# An antibody Fv against Pseudomonas valyl-tRNA synthetase

A largely helical surface that mixes glutamates and lysines with methionines and phenylalanines poses a chemical problem: a binder has to cover nonpolar atoms without stripping water from charges that it leaves unpaired. Here such a surface belonged to valyl-tRNA synthetase from Pseudomonas, and the binder was an antibody Fv. All structures and binding effects below were predicted by a model, and none is an experimental result.

Target sequence, possibly a single domain: MKKLLILALAVFSLAANADENMNKCKKISAMAGEAMEARQRGDLLEDAMASVGDQSKFSNAVVMKAYGAPIGLSARLKEKAVVEFRNEAFAECYQAFN

Starting Fv: VH: QVQLQESGPGLVKPSETLSLTCTVSGFSISGNSWHWVRQAPGKGLEWLGVIRFGGRTYYNTPFTSRLTISVDTSKNQFSLKLSSVTAADTAVYYCARIFWIAEGHWGQGTLVTVSS VL: EIVLTQSPDFQSVTPKEKVTITCRASQSVYIDLHWYQQKPDQSPKLLIKHATELESGIPSRFSGSGSGTDFTLTINSLEAEDAATYYCQQEDGYTLTFGQGTKLEIK

Predicted starting complex, target first:
Amino acid sequence: MKKLLILALAVFSLAANADENMNKCKKISAMAGEAMEARQRGDLLEDAMASVGDQSKFSNAVVMKAYGAPIGLSARLKEKAVVEFRNEAFAECYQAFN
Amino acid sequence: QVQLQESGPGLVKPSETLSLTCTVSGFSISGNSWHWVRQAPGKGLEWLGVIRFGGRTYYNTPFTSRLTISVDTSKNQFSLKLSSVTAADTAVYYCARIFWIAEGHWGQGTLVTVSS
Amino acid sequence: EIVLTQSPDFQSVTPKEKVTITCRASQSVYIDLHWYQQKPDQSPKLLIKHATELESGIPSRFSGSGSGTDFTLTINSLEAEDAATYYCQQEDGYTLTFGQGTKLEIK
Repeated sequence: MKKLLILALAVFSLAANADENMNKCKKISAMAGEAMEARQRGDLLEDAMASVGDQSKFSNAVVMKAYGAPIGLSARLKEKAVVEFRNEAFAECYQAFN
Repeated sequence: QVQLQESGPGLVKPSETLSLTCTVSGFSISGNSWHWVRQAPGKGLEWLGVIRFGGRTYYNTPFTSRLTISVDTSKNQFSLKLSSVTAADTAVYYCARIFWIAEGHWGQGTLVTVSS
Repeated sequence: EIVLTQSPDFQSVTPKEKVTITCRASQSVYIDLHWYQQKPDQSPKLLIKHATELESGIPSRFSGSGSGTDFTLTINSLEAEDAATYYCQQEDGYTLTFGQGTKLEIK
């Protein structure tokens, strides 16, 4: 947990910054959404790893997890997969900070 | 602190449904993925399945016809039902959150014995 | 379906010695291979993430190596408290697989 959350984030104080922690979790959620969008489009994994996030072990792990999900059979199912994955990432990030 | 606690009957008759509940405390069950893992006496760990955010489930192949995992957000609980049990289903059952972005957490496990 | 095969199934070891446990995957899992320790009557405890990353709070005598199909857990200078069963675990999307386990006992 602690190592995962140190990536591109700065911690200024324990009380500081519900807003700042919220913003960090929104960025992680957005990155997760991009990863699942790439998966749902059928992009090659290496291309997704190159274009999503910052190519850190953390962002690559997010892309790898997205690529384990099935590709939806319809546009609605593809969009649902994206929304669910990004919300999962947000919720886990939120737990880690709060 | 996050805690997971399994509960349910310790004895189930053959052919009946094994039913367990995992109560989560210390954070919300919403927005997370929740797993069931079992361990027969003297044997290794066997993954049963997961329920994801949004309610989608994935089950280990041998259990797809017998296993149901569900969530009750109002009670902050998720549940397992395994139908048509036999003696082979005797095991310690664990509920767990497996690490990903946040750290994982395991329940202490509960023994379920399938016997007449 | 990915099968994880550990070796050995059982090992009796003298304190202070180096212990090596292997895990082979039936297909490449890249670095998505993790190691757990389980003591009698306890839940599994995560030791190593992503083949090589030591989990917080785990003693540095534990290390992991490998990628692809062949992975190794090493305990340098075994301690009595390390007597336990060890499992490798992989994740393929949302599904999990565990190895069959390796039991370590102290001589």

HC and LC mark the binder's heavy and light chains, numbered sequentially rather than by an antibody scheme. At the start, HC W100 and I101 in CDR-H3 lay against a target patch that included F58, F85, A89 and E92. Around it, HC R52, HC R56 and LC E91 formed salt bridges with target E88, E84 and K65, respectively. Each step was made on the running best and compared with it.

## The heavy-chain loops along the acidic helix

Step 1, HC F53I, was predicted to be damaging. The CDR-H2 phenylalanine had rested on target E84, N87 and E88. The variant could not be placed reliably, so its contacts offered no explanation.

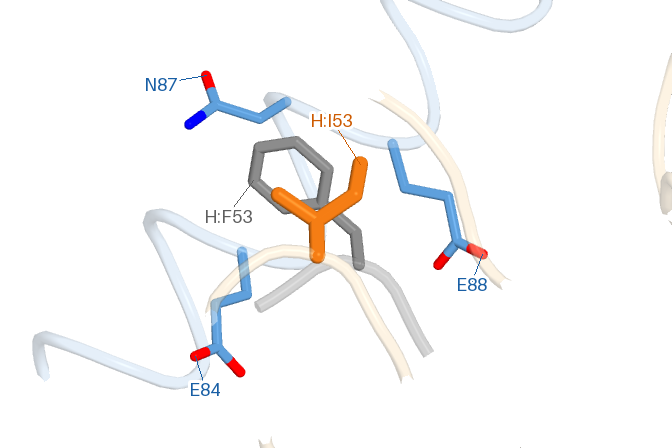
HC F53I, with the old side chain in gray, the new one in orange and target E84, N87 and E88 in blue. Here and below, any dashes link polar atoms that lie close in one sampled model; the text goes by what most predictions agree on, which may be fewer bonds.

In step 2, HC G31L, the predicted effect was positive. This CDR-H1 glycine had grazed target E88 and A91, and leucine only brushed A91, while the salt bridge from HC R56 to target E84 disappeared. These contacts did not explain the gain. The variant became the running best.

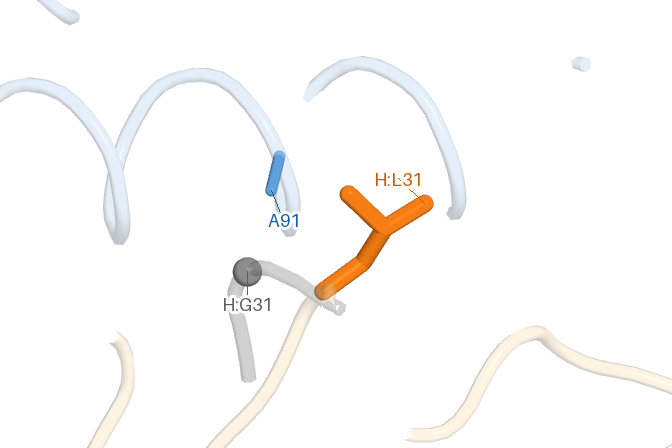
HC G31L beside target A91.

Step 3, HC G54S, was predicted to be strongly damaging. The CDR-H2 glycine had scarcely reached target E84, and the serine variant had no dependable placement. Glycine allows backbone angles that strain other residues, so loop shape may have mattered.

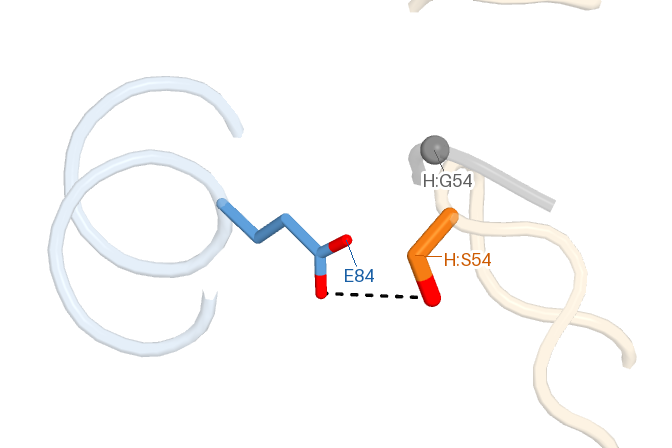
HC G54S near target E84.

For step 4, HC A102L, the predicted effect was strongly negative. The CDR-H3 alanine had sat against target E92 and hydrogen-bonded to it through the backbone. Leucine may have been too bulky, although no trustworthy complex emerged to show this.

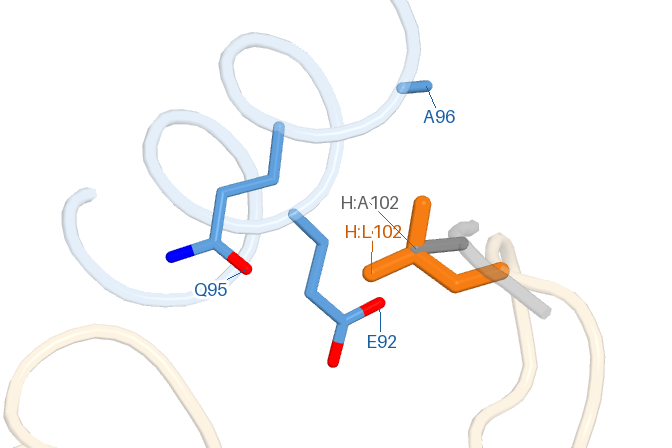
HC A102L with target E92, Q95 and A96.

## The heavy-chain rim and the light-chain acids

Step 5 combined HC G54S + HC A102L + LC E91D and was predicted to be highly damaging. The CDR-L3 substitution shortened the acid paired with target K65, but the new contacts were uncertain. Each HC substitution had already been costly alone, so the loss said little about LC E91D.

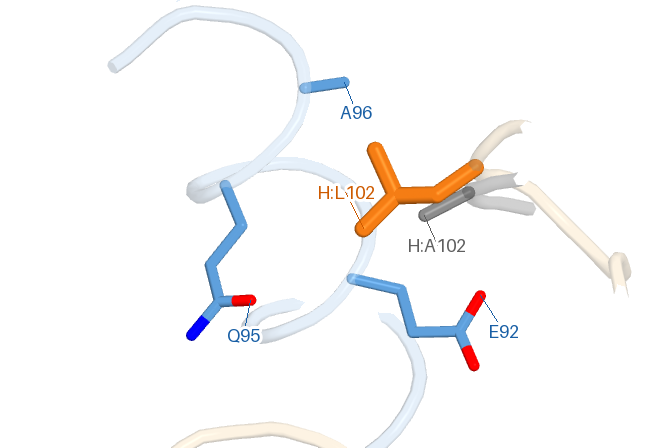
HC A102L, one substitution of this step, with target E92, Q95 and A96.

Step 6, HC N32D + HC Y58N + LC E91D, had a large negative predicted effect. HC N32 had leaned on target E92, and HC Y58 had skimmed target P70. An aspartate beside E92 might have been repelled, but without a reliable structure or separate variants the cause stayed open.

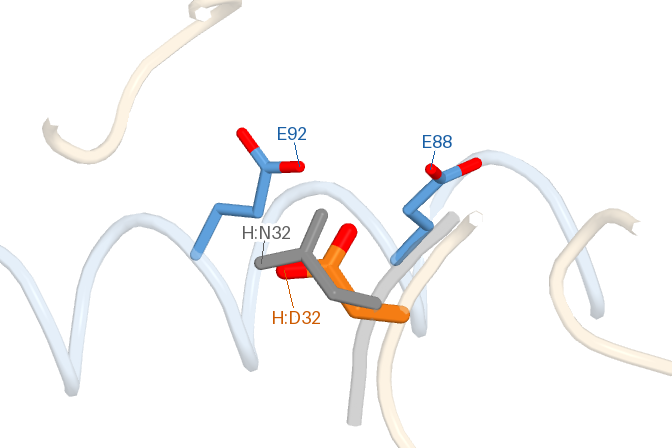
HC N32D near target E88 and E92.

Step 7, LC D32N + LC E91D + LC D92S, was predicted to be strongly advantageous. In CDR-L1, D32 had lacked a steady partner, whereas asparagine hydrogen-bonded to the backbone of target A61 and lay against A61 and M64. In CDR-L3, D91 kept the salt bridge to target K65, and S92 met target M64 where aspartate had only grazed G68.

Elsewhere, LC Y30 and I31 settled onto target A61, and HC S33 gained a backbone hydrogen bond to target E88. HC W100 left target V62, and hydrogen bonds from LC Y30 to target N60 and LC T52 to target K57 were lost. Removing two charges plausibly made a nonpolar patch cheaper to cover, though no substitution was isolated. All three were carried forward in the new running best.

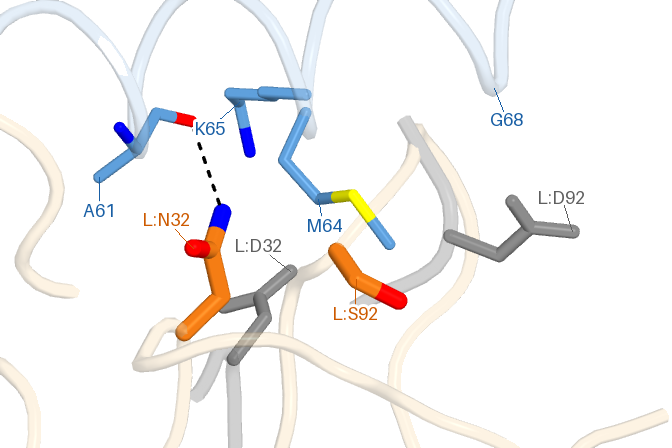
LC D32N and LC D92S with target A61, M64, K65 and G68.

## CDR-H3 and CDR-L3

Step 8 applied HC A102L to this new background, and the predicted effect was strongly negative. Leucine kept the contacts with target E92 and also reached Q95 and A96, while HC F53 lost target E84. The added bulk may have disturbed the seating of the heavy chain despite touching more of the target.

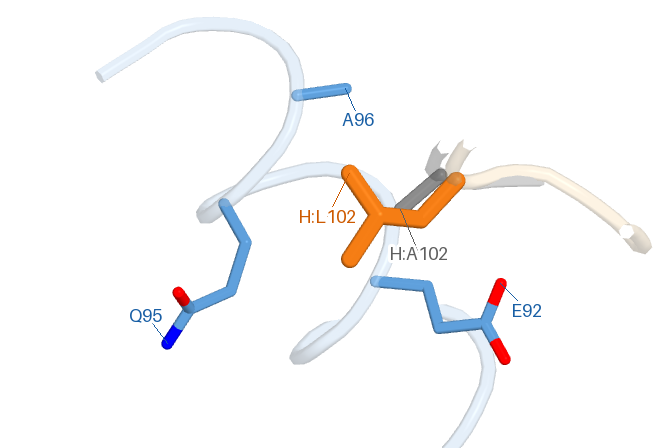
HC A102L alongside target E92, Q95 and A96.

Step 9, HC I98L + HC W100F + LC I31Q, was predicted to be severely damaging. Neither residue at HC 98 made steady contact. Phenylalanine at HC 100 kept target K65 and F85 and added V62, but gave up E88, A89 and E92, and HC A102 also parted from E92. LC Q31 retained target K57 but lost A61. The smaller ring may have spanned the helices less well, though its share of the loss was unknown.

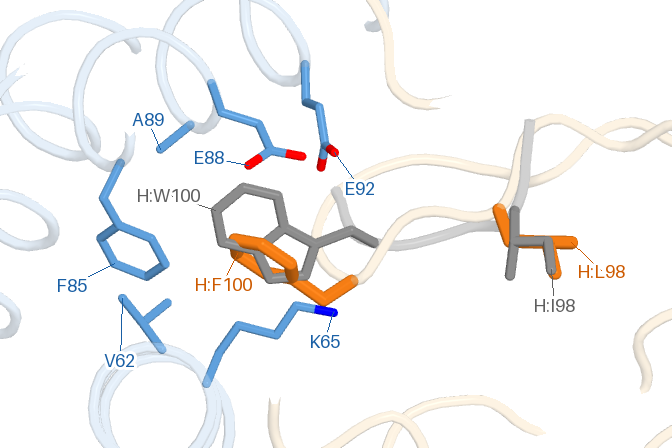
HC W100F and HC I98L with target V62, K65, F85, E88, A89 and E92.

The predicted effect of step 10, LC G93Y, was negative. Glycine's backbone hydrogen bond to target K65 gave way to tyrosine contacts with G68, A69 and P70, and HC S33 lost its backbone bond to target E88. The new packing apparently did not repay the lost bonds.

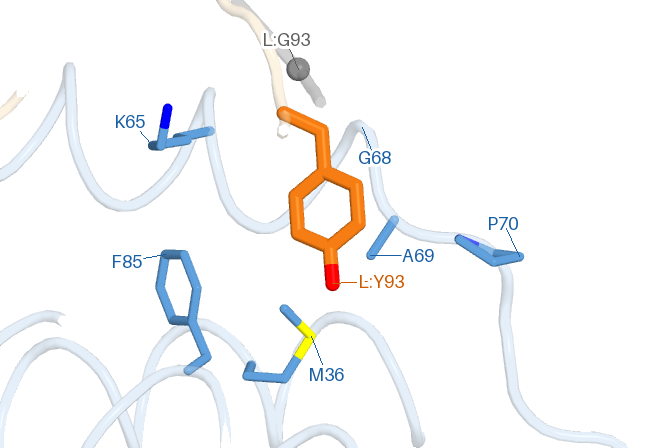
LC G93Y among target M36, K65, G68, A69, P70 and F85.

In step 11, HC G54S + HC W100F + LC I31Q was predicted to be strongly damaging. Here HC F100 kept the tryptophan's partners and added a backbone bond to target E92, but the Fv shifted. LC Q31 met target M64 in place of K57 and A61, HC S54 had no steady contact, and HC S33 lost its hydrogen bonds to target E88. Contacts preserved at one position thus concealed wider changes.

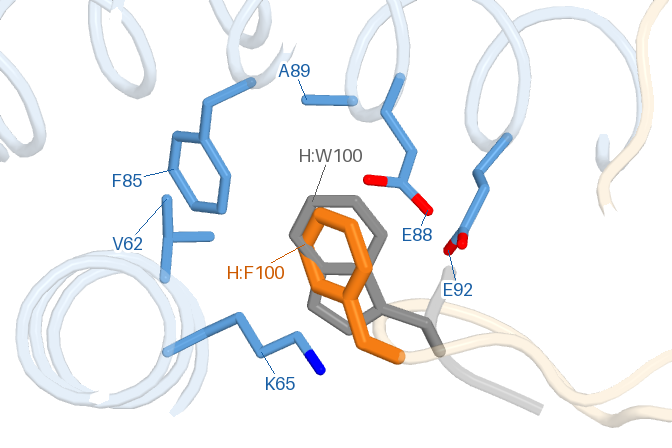
HC W100F with target V62, K65, F85, E88, A89 and E92.

## CDR-H1 and CDR-H2 around target E88

Step 12, HC S33P + HC F53I + LC I31Q, had a strongly negative predicted effect. Proline has neither a hydroxyl nor a backbone NH, and it merely rested on target E88 where serine had hydrogen-bonded. HC I53 touched only E88, LC Q31 lost target A61, and LC G93 lost its bond to target K65.

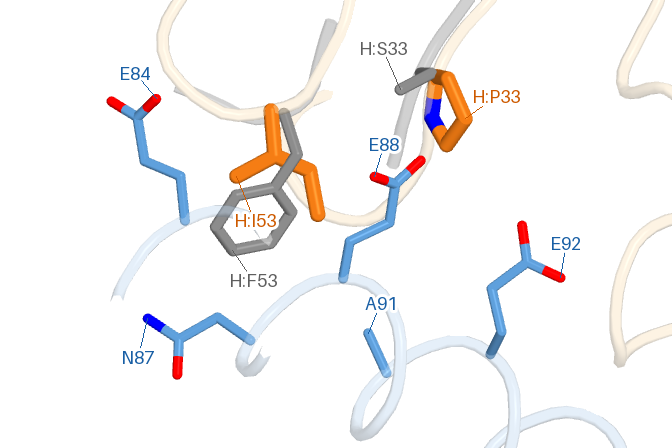
HC F53I and HC S33P with target E84, N87, E88, A91 and E92.

Step 13, HC S33P + HC F53I + HC A102I, was predicted to be highly damaging. Proline hardly reached target E88, although HC I53 gained a backbone bond to it. HC I102 kept its backbone bond to target E92 but packed against A96 instead. Both the lost serine bonds and the bulk at HC 102 could have contributed.

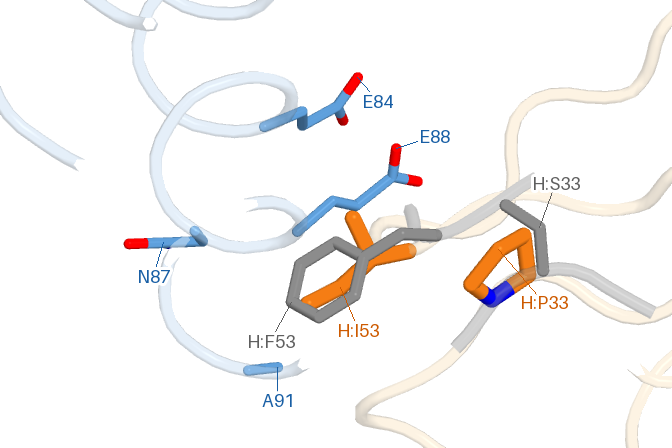
HC F53I and HC S33P beside target E84, N87, E88 and A91.

In step 14, HC F53I alone was predicted to be tolerated, with essentially no change, and the running best kept its phenylalanine. Isoleucine still covered target E84 and E88 while losing N87. The contrast with step 1 suggested that the need for the ring depended on the rest of the interface.

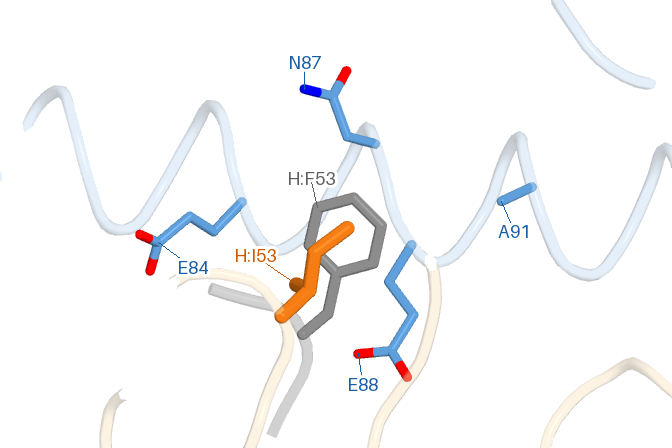
HC F53I with target E84, N87, E88 and A91.

Step 15, HC S33P alone, was predicted to be damaging. Simple packing replaced the hydrogen bonds to target E88, and a restored salt bridge from HC R56 to target E84 did not compensate. This supported the inference that the E88 carboxylate favored a hydrogen-bond donor at HC 33.

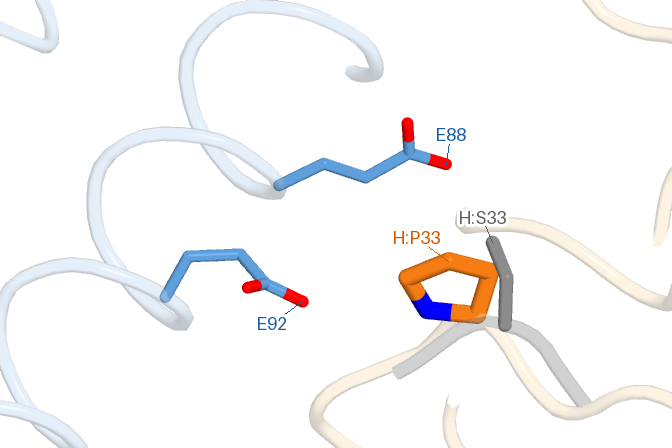
HC S33P near target E88 and E92.

## CDR-L1 and the methionine patch

For step 16, HC A102V + LC Y30D + LC I31W, the predicted effect was strongly negative. LC Y30 had covered target M49, N60, A61 and M64, whereas aspartate reached only M64. LC W31 kept target K57 but lost A61, and HC V102 gained target A96 but lost the backbone bond to E92. Replacing a broad ring with a charge beside methionines was one plausible cost among several.

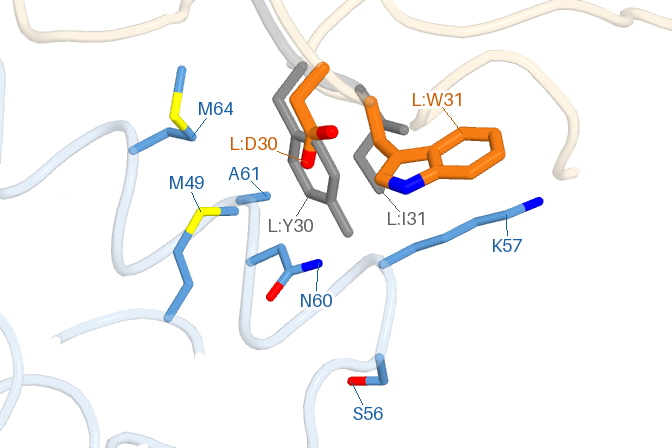
LC Y30D and LC I31W with target M49, S56, K57, N60, A61 and M64.

Step 17, LC N32G + LC T52R + LC G93N, was predicted to be severely damaging. Glycine lost the asparagine's hold on target A61 and M64. In CDR-L2, where threonine had made no steady contact, arginine brought a positive charge close to target K57. LC N93 touched target G68 but lacked the backbone bond to K65. Any of these could have hurt.

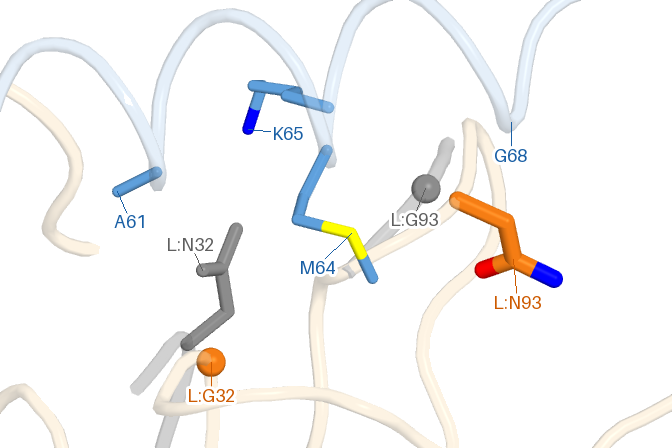
LC G93N and LC N32G with target A61, M64, K65 and G68.

Step 18, HC N32K + HC F53H + LC Y30F, had a large negative predicted effect. HC K32 left target E92, HC H53 kept only target E84, and LC F30 kept only target M49. LC N32 also lost its bond to target A61, while HC R97 gained a salt bridge to target E92. The tyrosine hydroxyl may have helped position CDR-L1, but this step did not isolate it.

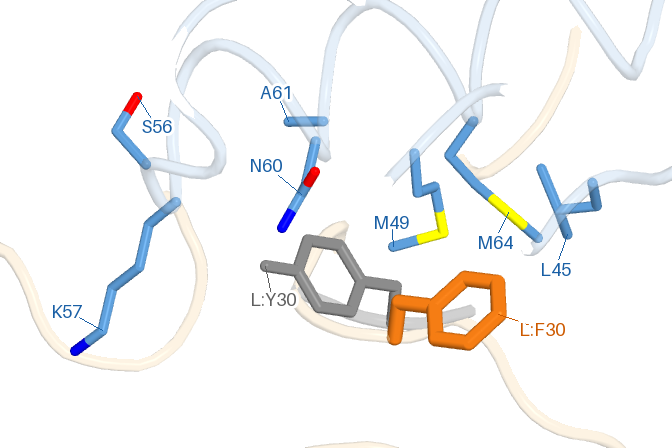
LC Y30F among target L45, M49, S56, K57, N60, A61 and M64.

## The whole interface

The overall best was the design from step 7, carrying HC G31L + LC D32N + LC E91D + LC D92S. It was predicted to be far better than the starting Fv, with moderate confidence in the modelled interface.

Final Fv: VH: QVQLQESGPGLVKPSETLSLTCTVSGFSISLNSWHWVRQAPGKGLEWLGVIRFGGRTYYNTPFTSRLTISVDTSKNQFSLKLSSVTAADTAVYYCARIFWIAEGHWGQGTLVTVSS VL: EIVLTQSPDFQSVTPKEKVTITCRASQSVYINLHWYQQKPDQSPKLLIKHATELESGIPSRFSGSGSGTDFTLTINSLEAEDAATYYCQQDSGYTLTFGQGTKLEIK

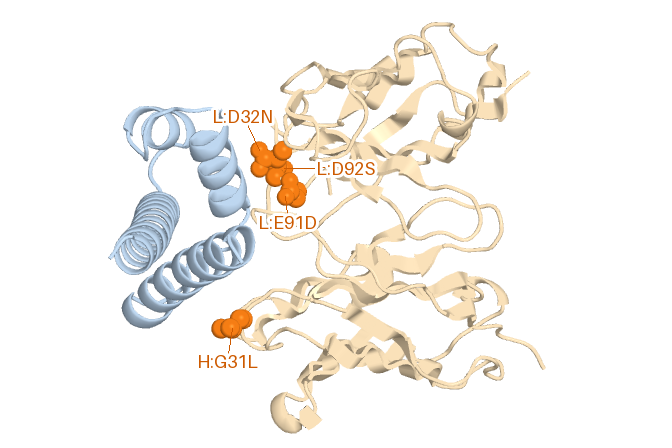
The final complex, with the target in pale blue, the binder in pale orange and side chains that differ from the start as orange spheres.

On the heavy chain, the predictions favored a large aromatic at HC 100 and a nonpolar neighbor at HC 101 over target F58, F85 and A89, although tryptophan was replaced only in combinations and isoleucine never. The acidic helix was best served by a donor such as serine at HC 33 for target E88, alongside the HC R52 salt bridge, and by a small alanine at HC 102 against target E92. Glycine was preferred at HC 54, and leucine at HC 31 for unclear reasons. HC 53 accepted phenylalanine or isoleucine in the improved background.

On the light chain, the favored arrangement put uncharged Y30, I31, N32 and S92 over the patch around target A61 and M64, with an acid at LC 91 and glycine at LC 93 engaging target K65. The predictions argued against bulk at HC 102 or LC 93, proline at HC 33 and serine at HC 54. Less directly, from combined substitutions, they also disfavored acids against the methionine patch and like charges beside target E92 or K57.